Biochemist: A tryptophan sits on a strand in the target site of ArdR, an antirestriction protein from Marinobacter. The binder is an antibody Fv, numbered sequentially along each chain.

Target: MNDHTNCIRLAQAWRDDRPQLAGTGFVVVCNDQSCGWINMIRNPECWAPGCIAVGTNGDLWQAMGGNDYDGAARWERITHTTENDQ

Starting Fv: VH: QVQLQQSGPGLVKPSQTLSLTCGISGDSIDDEYFEWNWLRQSPSRGLEWLGRTHVLEIPFNDYAVSMKSRITINPDTSRNQFSLQLNSVTPEDTAVYYCARTDLRPHKFGSFYFDVWGRGTLVTVSS VL: QSVLTQPPSASGTPGQRVTISCSGSSSNIGINGANWYQQVPGKPPKLLIYYNNFRPSGVSDRFSGSKSGTSASLAISGLQSEDEADYYCEARDSSLKGAVFGGGTKLTVL

Folding the sequences together gives this model.
Amino acid sequence: MNDHTNCIRLAQAWRDDRPQLAGTGFVVVCNDQSCGWINMIRNPECWAPGCIAVGTNGDLWQAMGGNDYDGAARWERITHTTENDQ
Amino acid sequence: QVQLQQSGPGLVKPSQTLSLTCGISGDSIDDEYFEWNWLRQSPSRGLEWLGRTHVLEIPFNDYAVSMKSRITINPDTSRNQFSLQLNSVTPEDTAVYYCARTDLRPHKFGSFYFDVWGRGTLVTVSS
Amino acid sequence: QSVLTQPPSASGTPGQRVTISCSGSSSNIGINGANWYQQVPGKPPKLLIYYNNFRPSGVSDRFSGSKSGTSASLAISGLQSEDEADYYCEARDSSLKGAVFGGGTKLTVL
Repeated sequence: MNDHTNCIRLAQAWRDDRPQLAGTGFVVVCNDQSCGWINMIRNPECWAPGCIAVGTNGDLWQAMGGNDYDGAARWERITHTTENDQ
Repeated sequence: QVQLQQSGPGLVKPSQTLSLTCGISGDSIDDEYFEWNWLRQSPSRGLEWLGRTHVLEIPFNDYAVSMKSRITINPDTSRNQFSLQLNSVTPEDTAVYYCARTDLRPHKFGSFYFDVWGRGTLVTVSS
Repeated sequence: QSVLTQPPSASGTPGQRVTISCSGSSSNIGINGANWYQQVPGKPPKLLIYYNNFRPSGVSDRFSGSKSGTSASLAISGLQSEDEADYYCEARDSSLKGAVFGGGTKLTVL
């Protein structure tokens, strides 16, 4: 089961330190740490597979495919996490 | 080939503002794959990361916690350069200052690594 | 003091293999891996290894890196006189929210 609650918490802590970015873009969380910020979903190859981009209002995306060397192949939107755990 | 060209005064008086500029050739400062950093190196503190800017439609700036109250990094897309301002300097801010590039394309797990460096600027803070 | 711990010095003779250690924690090397830089006196650092064991284009394959738990290691094989330099490890630290460096290791070739 993926724990998206923790990545949302980390993203909020990151935004609290940077009020000028608080209501916009996506905080990228990798391996339980906030790693960066992007203005829109783009450039999956800059992120390892499994990173989560945390937007506003529950908008979550996961870096999918690819490998650790080349980065991820795509971003995929996460639609409702508890049903997908099965 | 990417080169980083630093400029700025090498002597600053205590309590004043340290200001440096890094010009970029061979890349565009607003290339979505690059982040632009300032670091410094001194005998007493070693190498320290100070902050970064990443220019998309609006700049993303990120500063070391210890520097956050005194530091500003400003990108200038029209001149393809970025600056460092460090306010209220003391002699402990004496160091060689570097600008450096991070390439996000081989980025894994949010590692900060610096693949292109400027040649460095010694800044001495003294009366 | 340095967040990452390196020996202050290392030495070897030409042709030998030398390793330089870097000790970190779960908040830096453990979760993020390590990067390595060479610094010749009077020059800026030069990236040798990123994310544990990857070499940038143009870096000799005599340089290799590895990670075990919260520690990292740089190996230099076929030691040459021009390898005499300072070597720094570096990692992102999630607690300090930025890059942290080791104190450096001065490598002497003789």

Structural biologist: The structures and outcomes here are all computed predictions, and real binding may differ.

Biochemist: Should I expect heavy-chain p.Glu57Gln and p.Arg105Trp, with light-chain p.Asn32Thr, to boost binding?

Structural biologist: No, expect a decline. Light-chain Asn32 starts out hydrogen-bonded to target Gln33, while both heavy-chain residues only graze ArdR. The mutant cannot be placed reliably, so contacts offer no explanation.

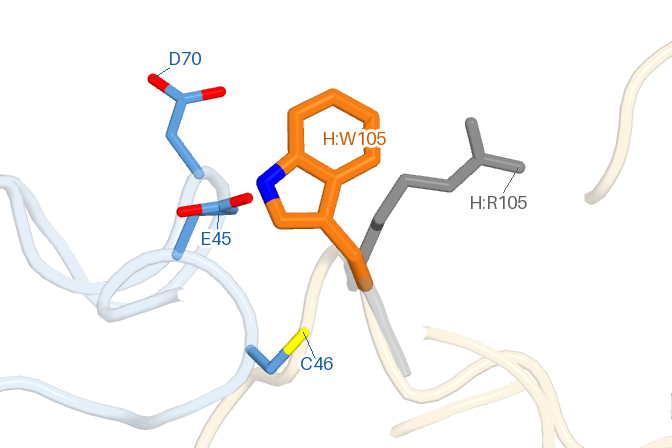
Heavy-chain p.Arg105Trp, overlaid on the earlier pose, with the old side chain gray, the new one orange, and target Glu45, Cys46 and Asp70 blue. These views use one predicted model apiece and draw its polar contacts as dashes; some don't hold up in repeat predictions, and the text doesn't count them.

Biochemist: Is heavy-chain p.Leu56Ile bad news for binding?

Structural biologist: No, the prediction is neutral. This CDR-H2 residue keeps target Asn39 and adds Trp37, but heavy-chain Tyr33 loses its hydrogen bond to target Glu45, perhaps offsetting that. The start remains the running best.

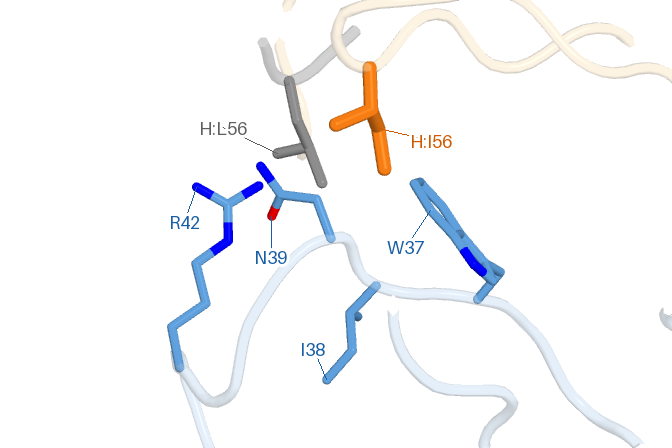
Heavy-chain p.Leu56Ile beside target Trp37 and Asn39.

Biochemist: Would you expect heavy-chain p.Phe60Tyr and p.Lys108Arg to loosen the hold?

Structural biologist: No, they should tighten it, and both carry forward. Heavy-chain Tyr60 keeps its ring against target Trp14 and Trp37, while Arg108 trades lysine's contacts with target Asp68 and Tyr69 for Ala48. Heavy-chain Arg52 and Asn61 gain hydrogen bonds to target Cys35 and Arg18. Neither swap can take sole credit.

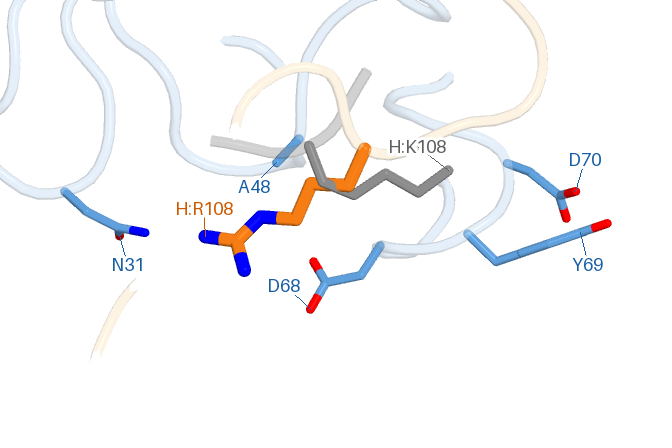
Heavy-chain p.Lys108Arg near target Ala48, Asp68 and Tyr69.

Biochemist: What does heavy-chain p.Phe109Asn do to affinity?

Structural biologist: It raises predicted affinity, giving a new running best. The CDR-H3 phenylalanine lies against target Cys30, Trp47 and Cys51; asparagine keeps Cys30 and hydrogen-bonds to the Ala48 backbone. A small amide may suit that polar backbone better than a ring.

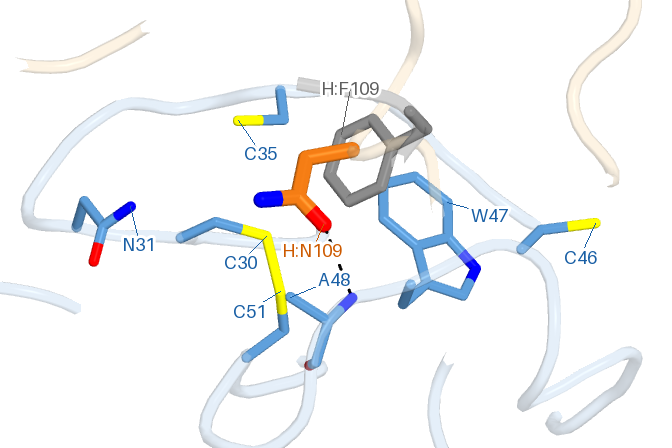
Heavy-chain p.Phe109Asn among target Cys30, Trp47, Ala48 and Cys51.

Biochemist: Should heavy-chain p.Leu56Ile with p.Arg108Lys boost binding?

Structural biologist: No, a decline is expected. The isoleucine keeps target Ile38 and Asn39, and lysine reaches Ala48, Asp68 and Tyr69 where arginine only brushes Cys46. Heavy-chain Ile58 leaves target Trp37, however, which may outweigh those gains.

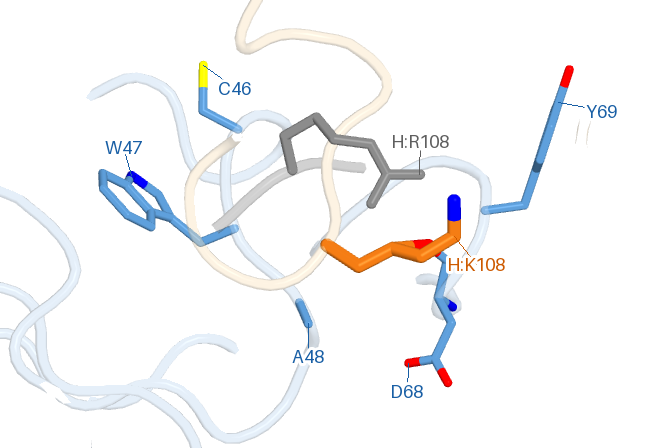
Heavy-chain p.Arg108Lys near target Cys46, Ala48 and Asp68.

Biochemist: Is heavy-chain p.Leu56Ile alone bad news in this background?

Structural biologist: Yes, predicted binding suffers. Isoleucine keeps target Asn39 but loses Ile38, and heavy-chain Ile58 again leaves target Trp37. Branching closer to the backbone may now disturb the loop's fit, although the starting design tolerates it.

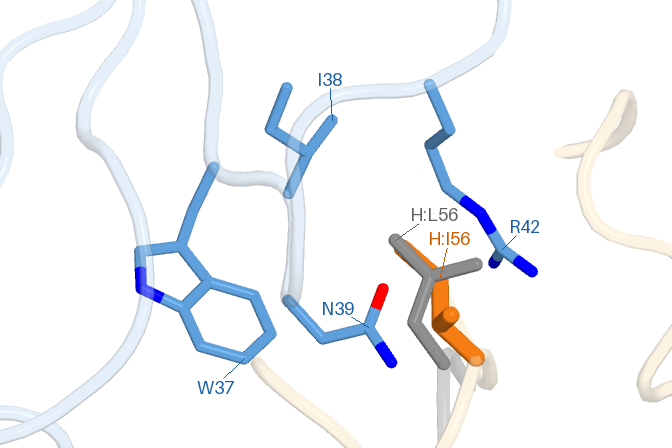
Heavy-chain p.Leu56Ile beside target Trp37, Ile38 and Asn39.

Biochemist: Would heavy-chain p.Ile58Pro and p.Asp103Pro, with light-chain p.Phe54Arg, loosen the hold?

Structural biologist: No, the modelled hold tightens, and this becomes the running best. Heavy-chain position 58 still meets target Leu21 and Trp37, heavy-chain 103 still has no steady partner, and light-chain 54 stays on target Tyr69. Elsewhere, heavy-chain Glu57, Arg105 and His107 gain contacts with target Asn39, Glu45 and Cys46, respectively. Prolines may steady the loops, but the swaps' contributions cannot be separated.

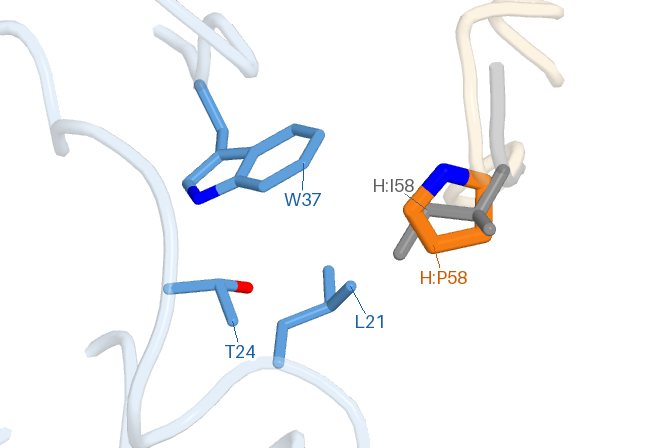
Heavy-chain p.Ile58Pro beside target Leu21 and Trp37.

Biochemist: What do heavy-chain p.Leu56Ile and p.Arg108Lys do to affinity now?

Structural biologist: They reduce it, by prediction. Isoleucine keeps target Trp37 but drops Ile38, and lysine trades Asp68 for Cys35, Cys46 and Trp47. Light-chain Arg92 also loses its hydrogen bond to target Gln33, suggesting a disturbance across both chains.

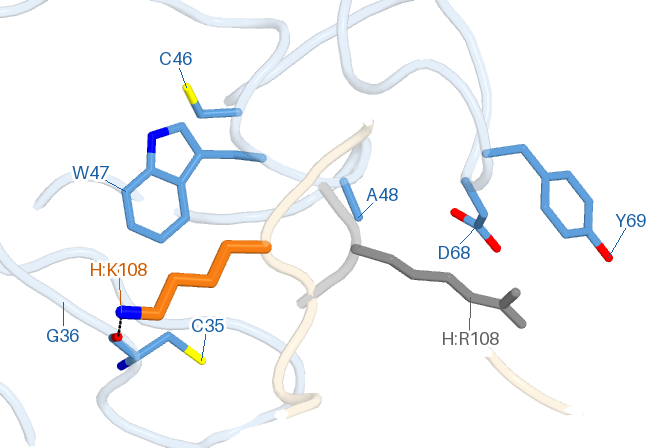
Heavy-chain p.Arg108Lys near target Cys35, Trp47 and Asp68.

Biochemist: Should I expect a boost from heavy-chain p.Leu56Ile and p.Arg105His, plus light-chain p.Ile31Thr?

Structural biologist: No, expect weaker binding. Histidine, mostly uncharged, still touches target Glu45 but lacks arginine's salt bridge. The new isoleucine loses target Ile38, and threonine scarcely reaches Gln33. Any of these could contribute.

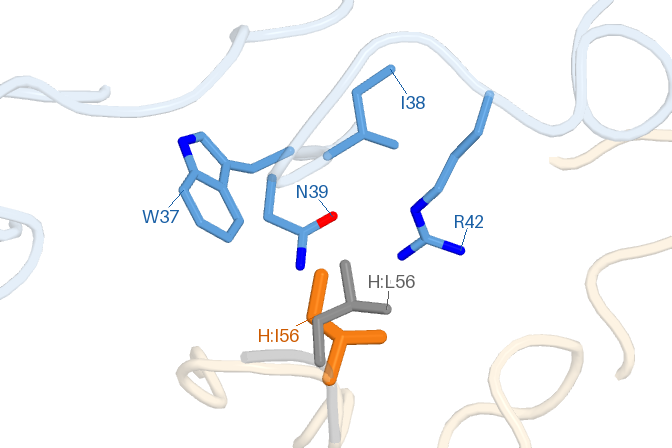
Heavy-chain p.Leu56Ile beside target Trp37 and Ile38.

Biochemist: Frankly, are heavy-chain p.Arg105His and p.Arg108Lys, with light-chain p.Ile31Thr, bad news?

Structural biologist: Yes, computed binding suffers badly. Lysine turns simple contact with target Asp68 into a salt bridge, but the bridge to Glu45 disappears. Target Gln33 also loses close packing from light-chain 31 and its hydrogen bond from light-chain Arg92. The new charge pair apparently cannot compensate.

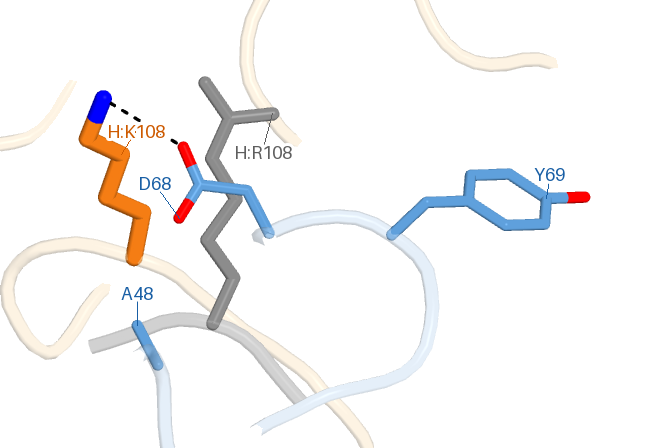
Heavy-chain p.Arg108Lys near target Ala48, Asp68 and Tyr69.

Biochemist: Would heavy-chain p.Pro58Asp and p.Arg108Leu, with light-chain p.Ser94Ala, loosen the hold?

Structural biologist: Yes, the predicted hold loosens greatly. Leucine retains target Asp68 and alanine retains Gln33, but aspartate hardly meets Leu21 and Trp37, where proline nestles. Neighbouring heavy-chain Leu56 and Glu57 lose their contacts too. A charge plausibly fits this greasy patch poorly.

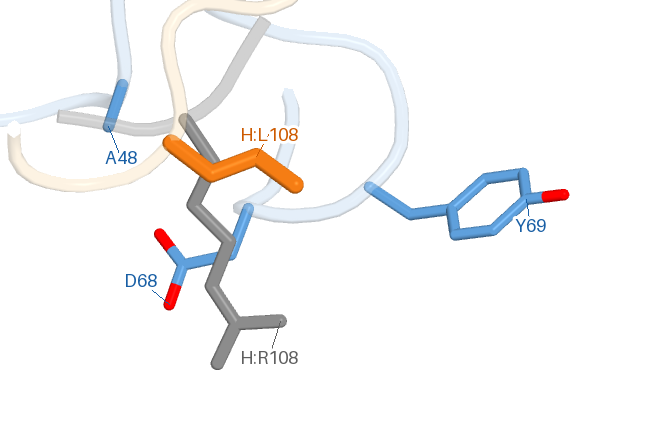
Heavy-chain p.Arg108Leu near target Ala48, Asp68 and Tyr69.

Biochemist: What happens to affinity with heavy-chain p.Leu56Ile and p.Arg108Lys, plus light-chain p.Ile31Thr?

Structural biologist: It is predicted to fall sharply. Packing on target Ile38, Asp68 and Gln33 fades at the respective positions. The heavy-chain pair alone costs less, so the threonine appears to add harm, perhaps because it is too small to cover Gln33.

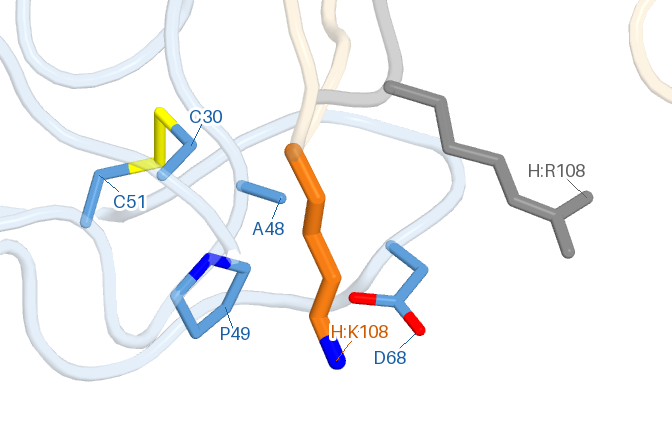
Heavy-chain p.Arg108Lys near target Cys30, Ala48 and Asp68, with the old binder overlaid on the new pose.

Biochemist: Should heavy-chain p.Leu56Phe and p.Leu104Ile boost binding?

Structural biologist: No, expect a drop. Phenylalanine leaves target Trp37 and Ile38 for Arg42, and isoleucine only skims Cys46, which leucine rests against. Both swaps stay hydrophobic, so shape seems to matter.

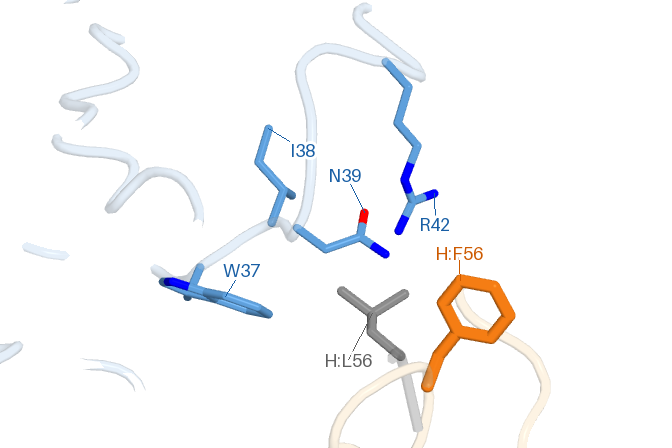
Heavy-chain p.Leu56Phe beside target Trp37, Ile38 and Arg42.

Biochemist: Are heavy-chain p.Tyr33Ile and p.Leu56Trp, with light-chain p.Arg54Phe, bad news?

Structural biologist: Yes, modelled binding is far weaker. In CDR-H1, isoleucine keeps target Cys46 but cannot supply tyrosine's hydrogen bonds to Asn43 and Glu45. Tryptophan, perhaps too bulky, shifts from target Trp37 and Ile38 to Asn39 and Arg42. Light-chain 54 stays on target Tyr69.

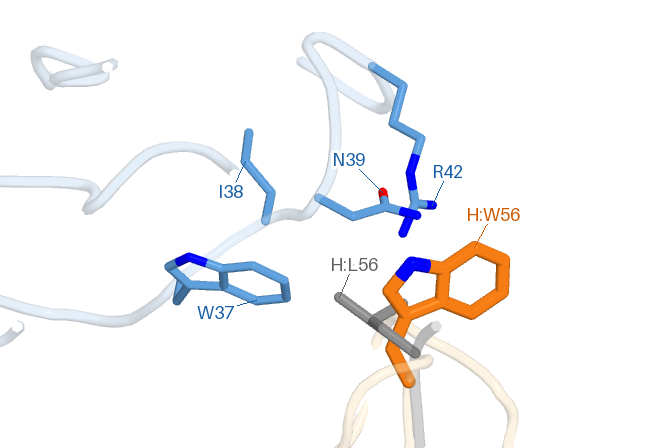
Heavy-chain p.Leu56Trp beside target Trp37, Asn39 and Arg42.

Biochemist: Would you expect heavy-chain p.Tyr33Lys, p.Pro58Trp and p.Arg108Val to loosen the hold?

Structural biologist: Yes, I expect a much looser hold. Lysine forfeits the hydrogen bonds to target Asn43 and Glu45, and valine exchanges Asp68 for Ala48. Tryptophan keeps proline's partners, but its neighbours lose target Ile38 and Asn39. No single swap can be blamed.

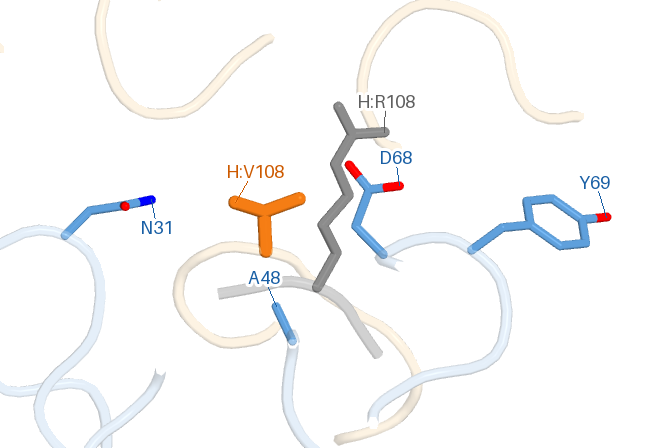
Heavy-chain p.Arg108Val near target Ala48 and Asp68.

Biochemist: What do heavy-chain p.His107Phe and light-chain p.Ile31Thr do to affinity?

Structural biologist: They cut predicted affinity steeply. Phenylalanine keeps target Cys46 and adds Trp47, but threonine again falls short of Gln33, and CDR-H2 loses contacts with target Arg18, Cys35 and Ile38. Extra local packing may come at the expense of overall fit.

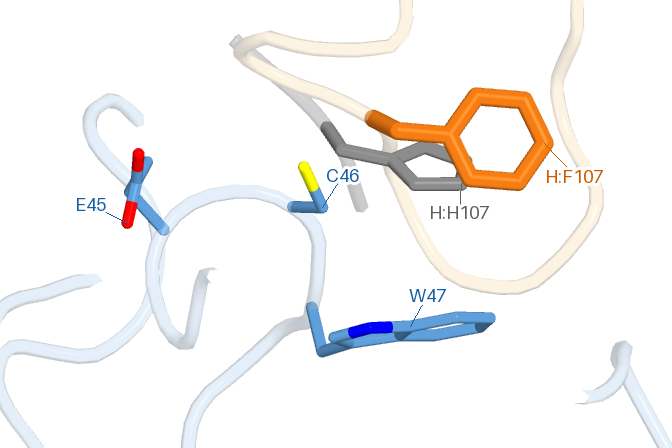
Heavy-chain p.His107Phe beside target Glu45, Cys46 and Trp47.

Biochemist: Should I expect heavy-chain p.Tyr60Phe and light-chain p.Arg54Phe to boost binding?

Structural biologist: No, a decline is predicted. Both reversions keep their aromatic partners, and heavy-chain Phe60 adds target Leu21. However, the hydrogen bonds from heavy-chain Arg52 and Asn61 vanish, as does the salt bridge between heavy-chain Lys68 and target Asp17. Those hydrogen bonds first appear alongside the tyrosine, so it may support them, though no mutant isolates it.

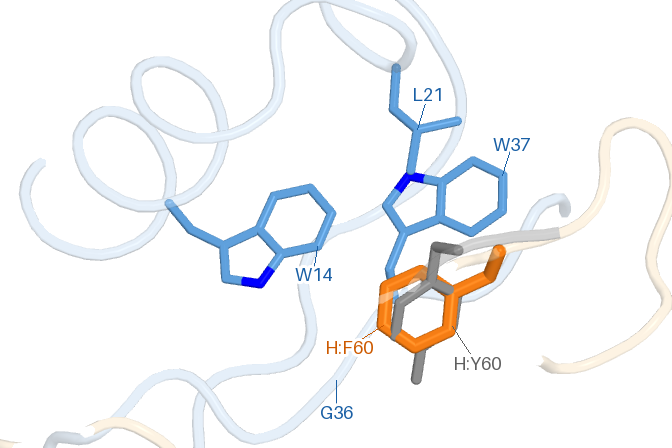
Heavy-chain p.Tyr60Phe among target Trp14, Leu21 and Trp37.

Biochemist: Which design is best overall?

Structural biologist: The one carrying heavy-chain p.Ile58Pro, p.Phe60Tyr, p.Asp103Pro, p.Lys108Arg and p.Phe109Asn, with light-chain p.Phe54Arg. It is predicted to bind far better than the start, with moderate confidence in its interface.

Final Fv: VH: QVQLQQSGPGLVKPSQTLSLTCGISGDSIDDEYFEWNWLRQSPSRGLEWLGRTHVLEPPYNDYAVSMKSRITINPDTSRNQFSLQLNSVTPEDTAVYYCARTPLRPHRNGSFYFDVWGRGTLVTVSS VL: QSVLTQPPSASGTPGQRVTISCSGSSSNIGINGANWYQQVPGKPPKLLIYYNNRRPSGVSDRFSGSKSGTSASLAISGLQSEDEADYYCEARDSSLKGAVFGGGTKLTVL

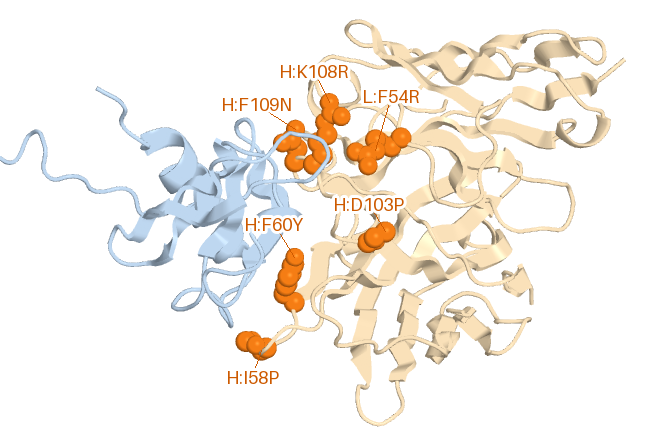
The final complex, with ArdR pale blue, the binder pale orange and side chains that differ from the start as orange spheres.

Biochemist: So what does ArdR want from a binder?

Structural biologist: The predictions favor snug hydrophobic and aromatic packing around target Trp37, supplied by heavy-chain Leu56, Pro58 and Tyr60. Target Glu45 suits a hydrogen-bonding ring at heavy-chain 33 and a positive charge at 105, while heavy-chain Leu104 and His107 cover target Cys46. Target Gln33 is enclosed by light-chain Ile31 and hydrogen bonds from light-chain Asn32 and Arg92.

They also favor keeping heavy-chain Arg108, and a small polar residue at heavy-chain 109, although Asn109 has no steady contact in the final model. They argue against isoleucine or large rings at heavy-chain 56, an acid at heavy-chain 58, replacing heavy-chain Tyr33, and threonine at light-chain 31, though most of those warnings rest on combined swaps.